# Designing a minibinder for an archaeal tRNA-splicing endonuclease

The target is a tRNA-splicing endonuclease from Euryarchaeota, an enzyme that helps cut introns out of precursor tRNA. The chemical problem is a mixed surface. An exposed β-strand offers its backbone for pairing, greasy and aromatic side chains lie around it, and charged residues of both signs ring the edge. A binder has to cover the greasy part without leaving its own charges stranded there.

Structures and binding outcomes alike were computed from predicted interfaces, and none has been measured.

Target sequence: MFSATLVENRMIIDDSDAVSKIHRKRGFGELIDKKLYLTFVEGIYLSERGMIKVISEDKEITFEELLKIGTVEENILAKYIVFKDLKEKGYHVKTAFKYGCAFRVYRGSVEEEHADYIIDVFMEGDKIDANILAAHVRIAHSVKKDMVFAFVDTDNDITYYLVKRVTF

Starting binder, 82 residues: MAKKKTPSVKKKKEPVTVEYEGDDDGESEPYDLPAYFKAVLSGELKDSKLPPPKGKKAKKTETFEVVLVEMLSEEEVEELEQ

The two are predicted to dock like this:
């Protein structure tokens, strides 16, 4: 079990064994200056599984407390549910911040053999601007990836829609 | 021969096309997109446009294909390939 320090919106692990076991083996986080940086979704996932303990202001917090803190991120519960589903299905799940979307997902290290997806995540009942849907589909098309919209209902069930731009 | 790219999704229903008519810089009302996709895919909603057309002002329309899918696990992909 590794200790992770919560700083603003990241959990930071300064431990070379965590880099090997969490980052390299399991594909979590981003390595910056030999430190492992986790998003809220990643930290919540790893904390729930007992792989990390999160320290905030010199105090250990539970994954439930981390989830509450993570609500500063829009749709954090829905994102966590989708992240968990995809990780358990064997996907690598990375942030898609540069696309304005929740995740970029792909399977395994042999990416040429598997399709890449950009996924945006919403709760059922969220109201979404149609212009945002179109913009995200166009972005995915421009980088030759498929666009997926994931909707999480109140029972935590996920509905996935693949949306493609049709050209003549 | 180059390897075929293996799909990681399975279509659960027939795809449906929707037309988008608008510009990216215009104001639009937020939309209940999950309810919209359900209605379009079930056939309850026939004239599926996003957002509604603006009068006679000419705009390039875009057509999107929407399909309900299942994101497959690695084991499920292997079973389909056998």
């Amino acid at each position: 079990m590794f200790s992770a320090t919560l700083v603003e919106n990241r959990m930071i692990i300064d431990d070379s064994d965590a880099v090997s076991k969490i980052h390299r083996k399991r594909g979590f986080g981003e390595l910056i200056d030999k430190k492992l940086y986790l998003t809220f979704v990643e930290g919540i996932y790893l904390s729930e599984r007992g792989m990390i303990k999160v320290i905030s202001e010199d105090k250990e917090i539970t994954f439930e407390e981390l989830l509450k803190i993570g609500t500063v991120e829009e749709n954090i519960l829905a994102k966590y549910i989708v992240f968990k589903d995809l990780k358990e299905k064997g996907y690598h799940v990375k942030t898609a911040f540069k696309y304005g979307c929740a995740f970029r997902v792909y399977r395994g290290s042999v990416e040429e053999e598997h399709a890449d997806y950009i996924i945006d995540v919403f709760m059922e009942g969220d109201k979404i601007d149609a212009n945002i849907l179109a913009a995200h589909v166009r972005i995915a098309h421009s980088v030759k990836k498929d666009m997926v919209f994931a909707f999480v209902d109140t029972d935590n069930d996920i509905t996935y829609y693949l949306v493609k731009r049709v050209t003549f | 021969m180059a390897k075929k790219k293996t799909p990681s999704v399975k279509k659960k229903k027939e795809p449906v096309t929707v037309e988008y008519e608008g510009d990216d810089d215009g104001e639009s009302e937020p939309y209940d997109l999950p309810a919209y996709f359900k209605a379009v895919l079930s056939g309850e909603l026939k004239d599926s446009k996003l957002p509604p057309p603006k009068g006679k002002k000419a705009k390039k329309t875009e057509t999107f294909e929407v399909v309900l899918v299942e994101m497959l696990s690695e084991e499920e992909v292997e079973e389909l390939e056998q």

In the starting model, the binder's strand 3 paired with the target's edge strand through the backbones of Thr63, Glu65, Val67 and Val69, which met target Val166, Lys164, Leu162 and Tyr160. The binder's helix 1 laid Leu33, Phe37 and Leu41 over target Leu133, Phe151 and Tyr161. Binder loops reached the target's charged rim.

## Trial 1: p.Thr63Lys

Thr63, in the binder's strand 3, paired with target Val166 through its backbone and rested its side chain on the same residue. The replacement put a long, charged side chain there.

Binding was expected to stay level with the best design so far, here the starting design, which was kept. Lys63 held both contacts with Val166. Backbone pairing does not need a particular side chain, which probably explains the tolerance.

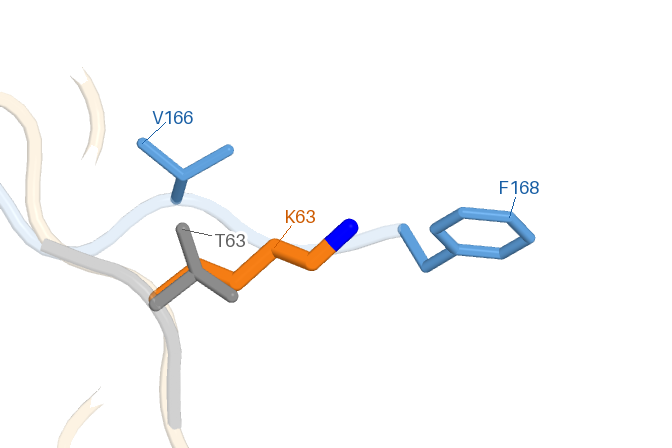
Close-up of p.Thr63Lys, with the old side chain in gray, the new one in orange and target residues Val166 and Phe168 in blue. Only one of the repeated predictions is pictured each time, with dashes for its possible hydrogen bonds; the text goes by what most predictions agree on, which may be fewer bonds.

## Trial 2: p.Tyr20Phe, p.Phe64Gln, p.Glu65Met and p.Leu72His

Tyr20 packed on target Ala130, Asn131 and Ala134 and hydrogen-bonded to Asn131. Phe64 covered target Leu133, Ala134, Val137, Val163 and Arg165. Glu65 paired with Lys164 through its backbone, and Leu72 used its backbone to bond with Tyr91 and Arg107.

Against the best design so far, the predicted outcome for this group was a large loss, and the starting design was kept. The model gave no trustworthy placement, so there are no new contacts to read. Polar glutamine in place of Phe64 on a greasy patch may have contributed, but the four replacements cannot be separated.

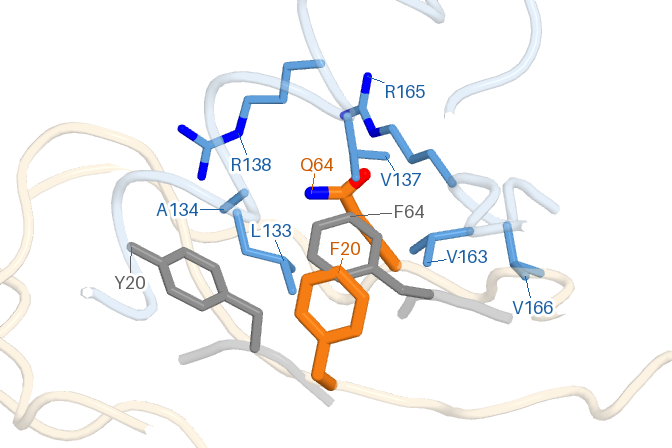
Close-up of p.Phe64Gln and p.Tyr20Phe, laid onto the earlier design's pose, with target residues Leu133, Ala134, Val137, Arg138, Val163, Arg165 and Val166.

## Trial 3: p.Leu33Tyr, p.Leu41Asp, p.Glu62Asp and p.Leu68Asp

Leu33 packed on target Ile128, Leu133 and Phe151, while Leu41 and Leu68 both lay against Tyr161. Glu62 packed on Arg138 and formed salt bridges with Arg138 and Arg165.

With these replacements, the interaction was predicted to weaken, and the starting design stayed in place. The binder shifted on the target. Tyr33 now met Ile139, Asp41 had no steady partner, Asp62 kept only Arg165, and Asp68 still touched Tyr161. Ser8 lost its contacts with Tyr91, and Val9 lost Tyr117. Trading greasy leucines for charge beside an aromatic residue is a likely cost, though the share of each replacement is unknown.

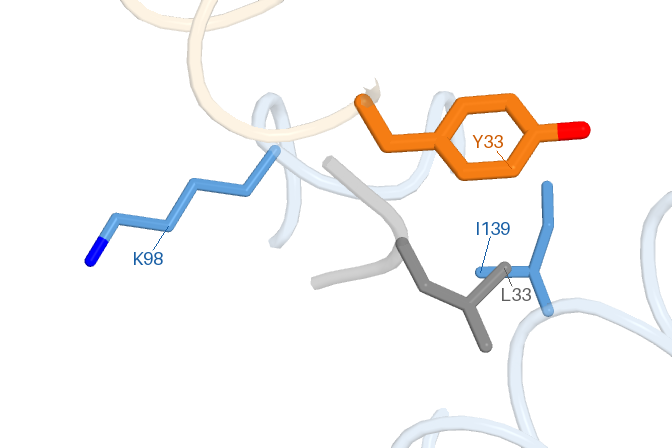
Close-up of p.Leu33Tyr, with the old binder laid onto the new pose and target residues Lys98 and Ile139.

## Trial 4: p.Asp23Phe, p.Asp32Glu, p.Leu33Ile and p.Val69Asn

Asp23 only grazed target Asn131, and Asp32 did little more with Asp126 and Lys127. Leu33 packed on Ile128, Leu133 and Phe151. Val69 paired with Tyr160 through its backbone and packed on Tyr160 and Leu162.

Binding was expected to decrease greatly relative to the best design so far, which remained the starting design. Again no reliable placement emerged. Polar asparagine suits the greasy surroundings of position 69 poorly, a possible factor that this group cannot isolate.

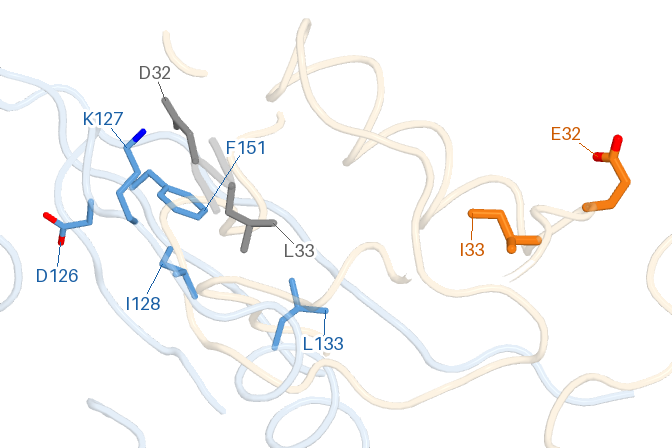
Close-up of p.Leu33Ile and p.Asp32Glu, laid onto the earlier design's pose, with target residues Asp126, Lys127, Ile128, Leu133 and Phe151.

## Trial 5: p.Pro7Asp

Pro7, in a binder loop, made only a glancing contact with target Tyr117.

Against the best design so far, the computed outcome was a wash, so the starting design was kept. Asp7 had no steady contact, and binder Lys60 no longer sat close to the like charge of target Arg165. Pro7 contributed little to begin with, so there was probably little to lose.

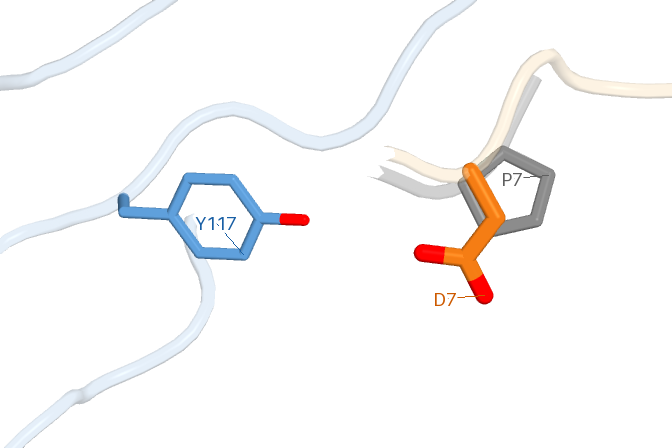
Close-up of p.Pro7Asp, with target residue Tyr117.

## Trial 6: p.Pro34Leu

Pro34, in the binder's helix 1, rested on target Phe151.

With leucine there, the interaction was predicted to strengthen, and Leu34 was carried forward. It packed on Glu124, Phe151 and Tyr161, and binder Tyr31 now touched Ala130. Lys38 lost its salt bridge with Glu124. This was the only replacement, so the predicted gain belongs to it; a larger greasy side chain covering more aromatic surface is the likely reason.

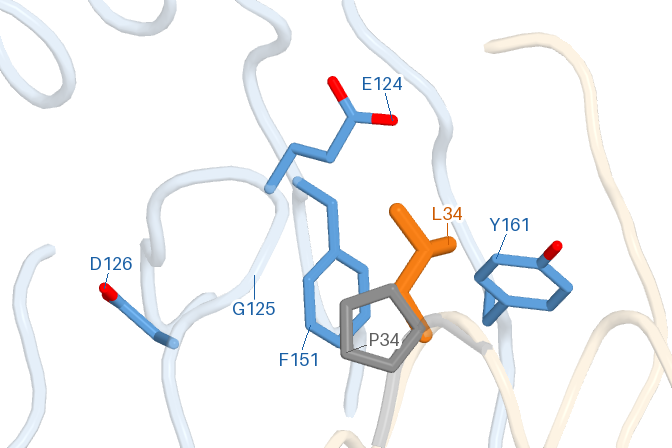
Close-up of p.Pro34Leu, with target residues Glu124, Gly125, Asp126, Phe151 and Tyr161.

## Trial 7: p.Leu68Phe

Leu68, in strand 3, packed on target Tyr161.

Binding was expected to stay level with the best design so far, and Leu68 was retained. Phe68 kept Tyr161 and added Thr159, while Glu62 packed on Arg138. Elsewhere, Lys3 lost Glu113 and Tyr20 lost its hydrogen bond to Asn131. The wider aromatic contact may simply have been offset by those losses.

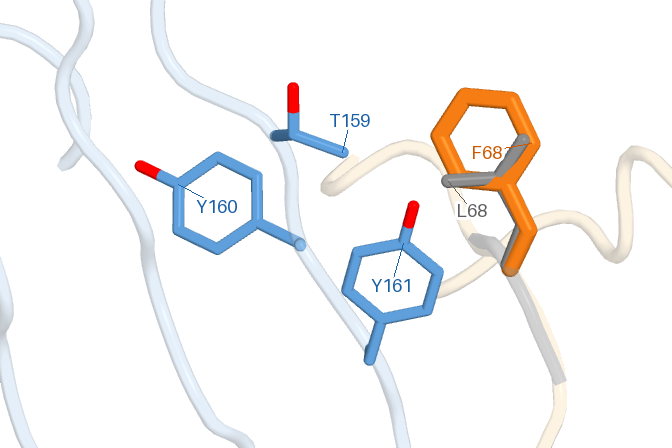
Close-up of p.Leu68Phe, with target residues Thr159, Tyr160 and Tyr161.

## Trial 8: p.Val66Glu

Val66, in strand 3, packed its greasy side chain against target Val163.

The predicted outcome, compared with the best design so far, was a large loss, and Val66 was retained. No dependable placement remained from which to read contacts. With only one replacement, the loss can be assigned to it, and a negative charge facing a greasy valine is the probable cause.

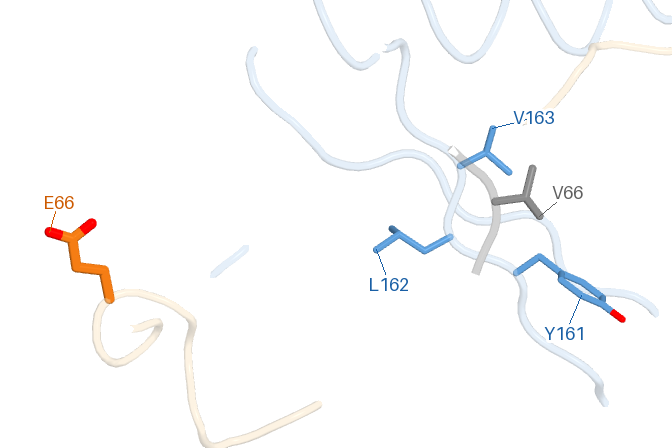
Close-up of p.Val66Glu, laid onto the earlier design's pose, with target residues Tyr161, Leu162 and Val163.

## Trial 9: p.Ser28Ile, p.Phe37Met, p.Phe64Met and p.Leu72Phe

Ser28 skimmed target Asp129. Phe37 packed on Leu133, Phe151, Tyr161 and Val163, and Phe64 on Ala134, Val137, Val163 and Arg165. Leu72 bonded to Tyr91 and Arg107 through its backbone.

With all four in place, the interaction was predicted to weaken severely, and none was kept. The model settled on no convincing pose. Losing two aromatic rings from the greasy center may have hurt, but the group does not show which replacement mattered.

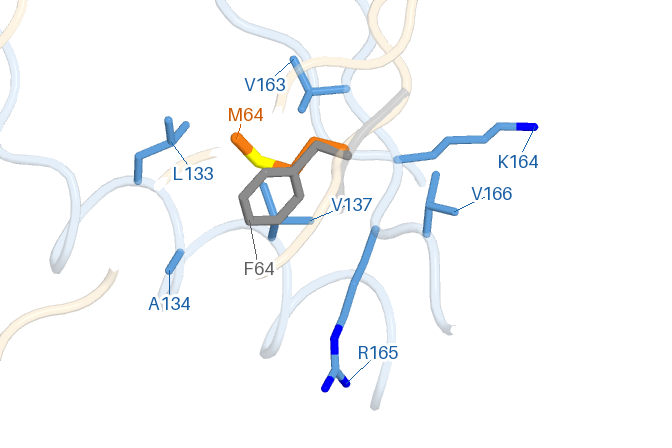
Close-up of p.Phe64Met, with target residues Leu133, Ala134, Val137, Val163, Lys164, Arg165 and Val166.

## Trial 10: p.Asp32Thr

Asp32, in the loop before helix 1, lightly touched target Gly125, Asp126 and Lys127.

Binding was expected to decrease relative to the best design so far, so Asp32 was retained. Thr32 packed on Gly125, Leu33 gained Phe149, and Glu62 packed on Arg138. Lys60 came close to the like charge of Arg138, and Lys3 lost Glu113. Losing a negative charge near Lys127 may matter, but the contacts do not settle it.

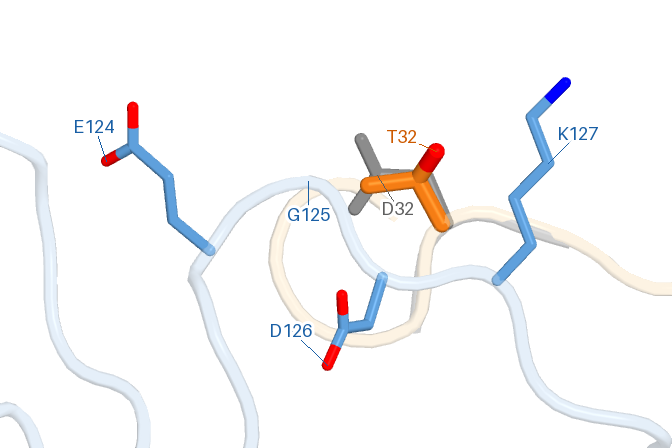
Close-up of p.Asp32Thr, with target residues Glu124, Gly125, Asp126 and Lys127.

## Trial 11: p.Tyr31Phe

Tyr31 paired with target Ile128 through its backbone and packed on Ala130. The replacement removed only its hydroxyl group.

Set against the best design so far, the predicted outcome was a gain, and Phe31 was carried forward alongside Leu34. Phe31 kept both contacts and also packed on Ile128. The side chains of Tyr20 and Ser28 now bonded to the backbones of Asn131 and Ala130, and Asp32 packed on Gly125, though Lys3 lost Glu113. A ring without a polar group probably suits these greasy neighbors better.

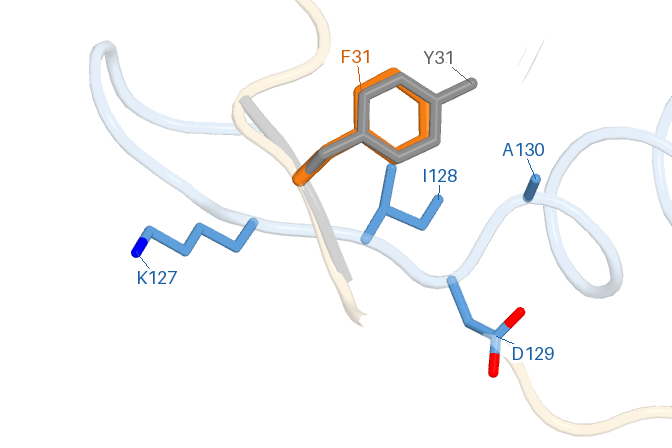
Close-up of p.Tyr31Phe, with target residues Lys127, Ile128, Asp129 and Ala130.

## Trial 12: p.Glu27Asp, p.Phe31Met, p.Leu68Ile and p.Leu72Ile

Glu27 barely reached target Asp129. Phe31 paired with Ile128 and packed on Ile128 and Ala130, Leu68 packed on Tyr161, and Leu72 made backbone bonds to Tyr91 and Arg107.

With this group, the interaction was predicted to weaken, and the best design so far was unchanged. Met31 kept its backbone pairing but lost its packing. Asp27 had no steady contact, Ile68 touched Thr159 and Tyr161, and Ile72 kept its backbone bonds. Tyr20 and Ser28 lost their bonds to the target backbone, and Asp32 lost Gly125. The missing aromatic ring at position 31 is a plausible cause, not an isolated one.

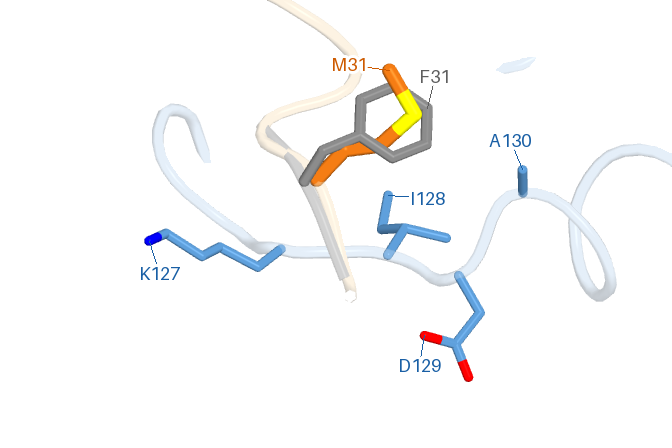
Close-up of p.Phe31Met, with target residues Lys127, Ile128, Asp129 and Ala130.

## Trial 13: p.Phe31Val, p.Asp32Leu, p.Leu72Glu and p.Glu81Gln

Phe31 and Leu72 held the contacts just described, Asp32 packed on target Gly125, and Glu81, in helix 2, hydrogen-bonded to His114.

Binding was expected to fall far below that of the best design so far, and all four were dropped. Val31 kept only its backbone pairing, Leu32 packed on Gly125 and Lys127, Glu72 kept its backbone bonds, and Gln81 had no steady contact. Glu62 also lost its salt bridge with Arg165. Valine is smaller than phenylalanine and has no ring, which may explain the lost packing, but the blame cannot be divided.

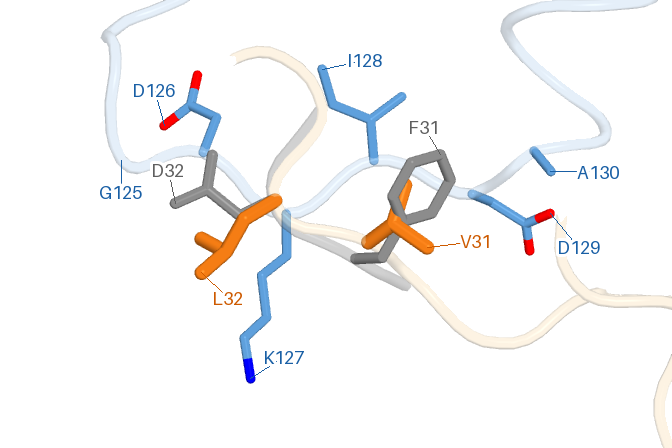
Close-up of p.Phe31Val and p.Asp32Leu, with target residues Gly125, Asp126, Lys127, Ile128, Asp129 and Ala130.

## Trial 14: p.Thr63Lys

This replacement was now tested beside Leu34 and Phe31. Thr63 still paired with and packed on target Val166.

The predicted outcome against the best design so far was a wash, and Thr63 was retained. Lys63 preserved both contacts and added Phe168, while Phe37 gained Phe149. As before, the backbone pairing probably matters more here than the side chain.

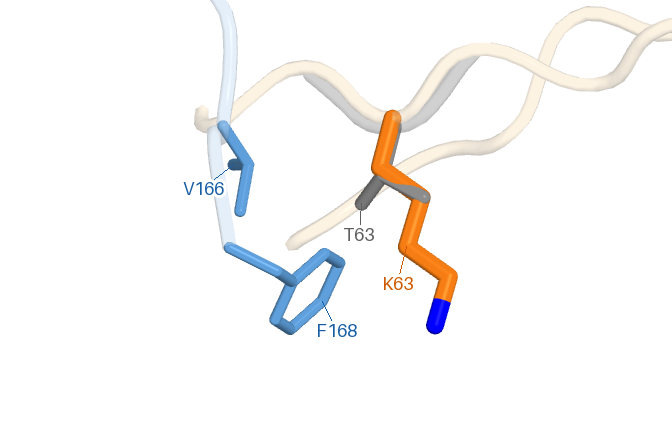
Close-up of p.Thr63Lys beside Leu34 and Phe31, with target residues Val166 and Phe168.

## Trial 15: p.Ser8Val, p.Glu27Asp, p.Thr63Lys and p.Met71Phe

Ser8 made backbone bonds to target Tyr91 and Tyr117 and packed on both. Glu27 grazed Asp129, and Thr63 paired with Val166. Met71, at the end of strand 3, packed on Leu86, Tyr91, Tyr117 and Tyr160, with a backbone bond to Lys89.

With these replacements, the interaction was predicted to persist essentially unaltered, and none was carried forward. Val8 added His114, Phe71 added Ile119 and Val148, and Lys63 kept its contacts. Asp27 sat near the like charge of Asp129, and Ser73 lost Lys89. Gains in greasy contact may have been offset elsewhere.

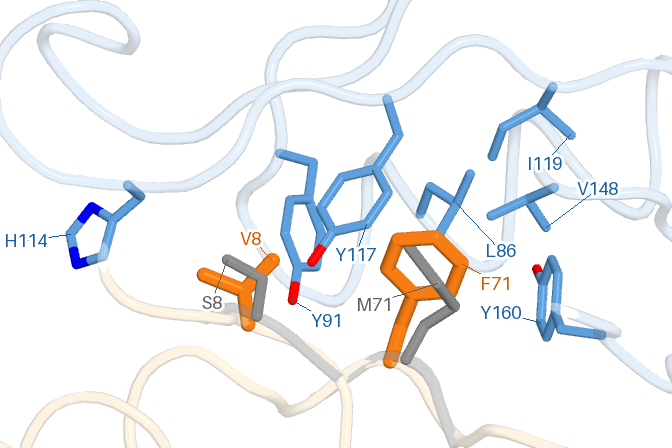
Close-up of p.Met71Phe and p.Ser8Val, with target residues Leu86, Tyr91, His114, Tyr117, Ile119, Val148 and Tyr160.

## Trial 16: p.Met71Phe

Here the replacement at Met71 stood alone, starting from the same contacts with Leu86, Tyr91, Tyr117, Tyr160 and Lys89.

Binding was expected to stay level with the best design so far, and Met71 was retained. Phe71 again added Ile119 and Val148 and kept the rest. Methionine, also large and greasy, probably filled this pocket well enough already.

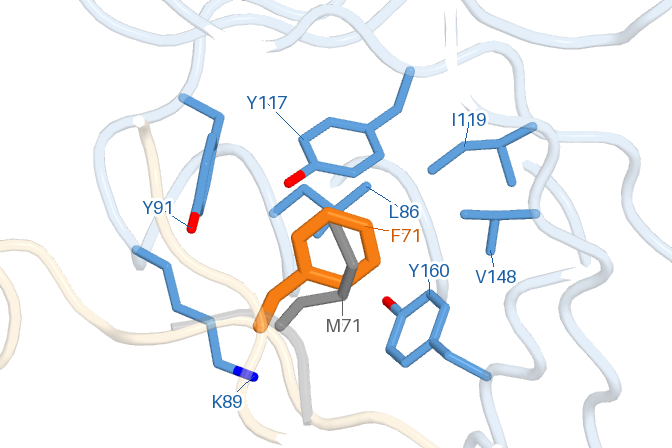
Close-up of p.Met71Phe, with target residues Leu86, Lys89, Tyr91, Tyr117, Ile119, Val148 and Tyr160.

## Trial 17: p.Lys5Tyr

Lys5, in the binder's first loop, packed on target Glu113, His114 and Ala115 and formed a salt bridge with Asp116.

Measured against the best design so far, the modelled outcome was a wash, and Lys5 was retained. Tyr5 had no steady target contact, although the side chain of Ser8 gained a hydrogen bond to Arg107. The contacts of Lys5 were probably worth little at this edge.

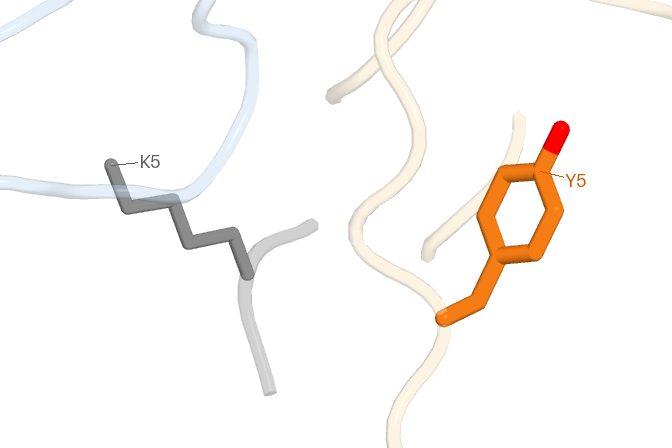
Close-up of p.Lys5Tyr, with the old binder laid onto the new pose and no target residue close enough to be drawn.

## Trial 18: p.Glu62Asn, p.Val67Ala, p.Met71Phe and p.Glu74Tyr

Glu62 packed on target Arg138 and formed salt bridges with Arg138 and Arg165. Val67 paired with Leu162 and packed on it, Met71 filled its greasy pocket, and Glu74 paired with Lys89 through its backbone.

With this group, the interaction was predicted to strengthen, and all four were carried forward. Asn62 hydrogen-bonded to Arg165, Ala67 kept only its backbone pairing, Phe71 again reached Ile119 and Val148, and Tyr74 kept its pairing. Asp24 now packed on Ala134 and Ala135. Phe71 had been neutral alone, so the gain seems to need another member of the group, and the contacts do not show which.

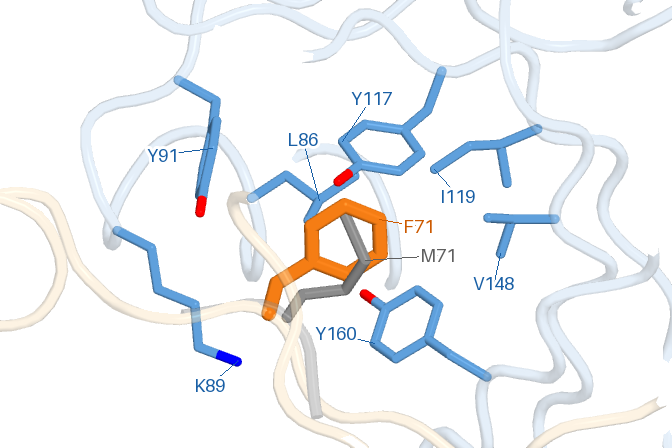
Close-up of p.Met71Phe, with target residues Leu86, Lys89, Tyr91, Tyr117, Ile119, Val148 and Tyr160.

## The final design

The best design overall is the one from trial 18. It carries Phe31, Leu34, Asn62, Ala67, Phe71 and Tyr74, and its predicted binding is far better than that of the starting design.

Final binder: MAKKKTPSVKKKKEPVTVEYEGDDDGESEPFDLLAYFKAVLSGELKDSKLPPPKGKKAKKTNTFEVALVEFLSYEEVEELEQ

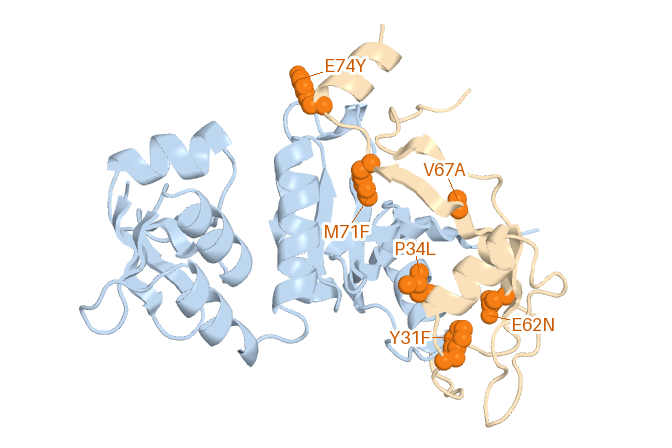
The whole final complex, with the target in pale blue, the binder in pale orange and the side chains that differ from the start as orange spheres.

## What this target wants from a binder

The predictions favor a binder strand paired with the target's edge strand, with greasy side chains beside it. Val66 must stay greasy: glutamate alone was enough for a large predicted loss. Phe64 and Phe37 probably need their aromatic rings, though they were replaced only within groups.

On the helix 1 side, leucine at position 34 and phenylalanine at position 31 each earned a predicted gain alone. Methionine and valine at 31 appeared only in losing groups. Leu33 also looks best left alone, with the same caution. Asp32 is worth keeping, since threonine alone was predicted to weaken binding.

Position 71 wants a large greasy side chain, and methionine and phenylalanine served equally well when compared directly. Position 68 accepted phenylalanine, while aspartate and isoleucine there came only in losing groups. Every replacement of Leu72 also sat in a losing group, so changing it is a risk of unknown size.

Positions 5, 7 and 63 tolerated the single replacements tried, so they offer room for other needs. Position 62 is unresolved: asparagine came with a gain and aspartate with a loss, both in company. Above all, avoid placing charge against the greasy center, and test grouped replacements singly before trusting any one of them.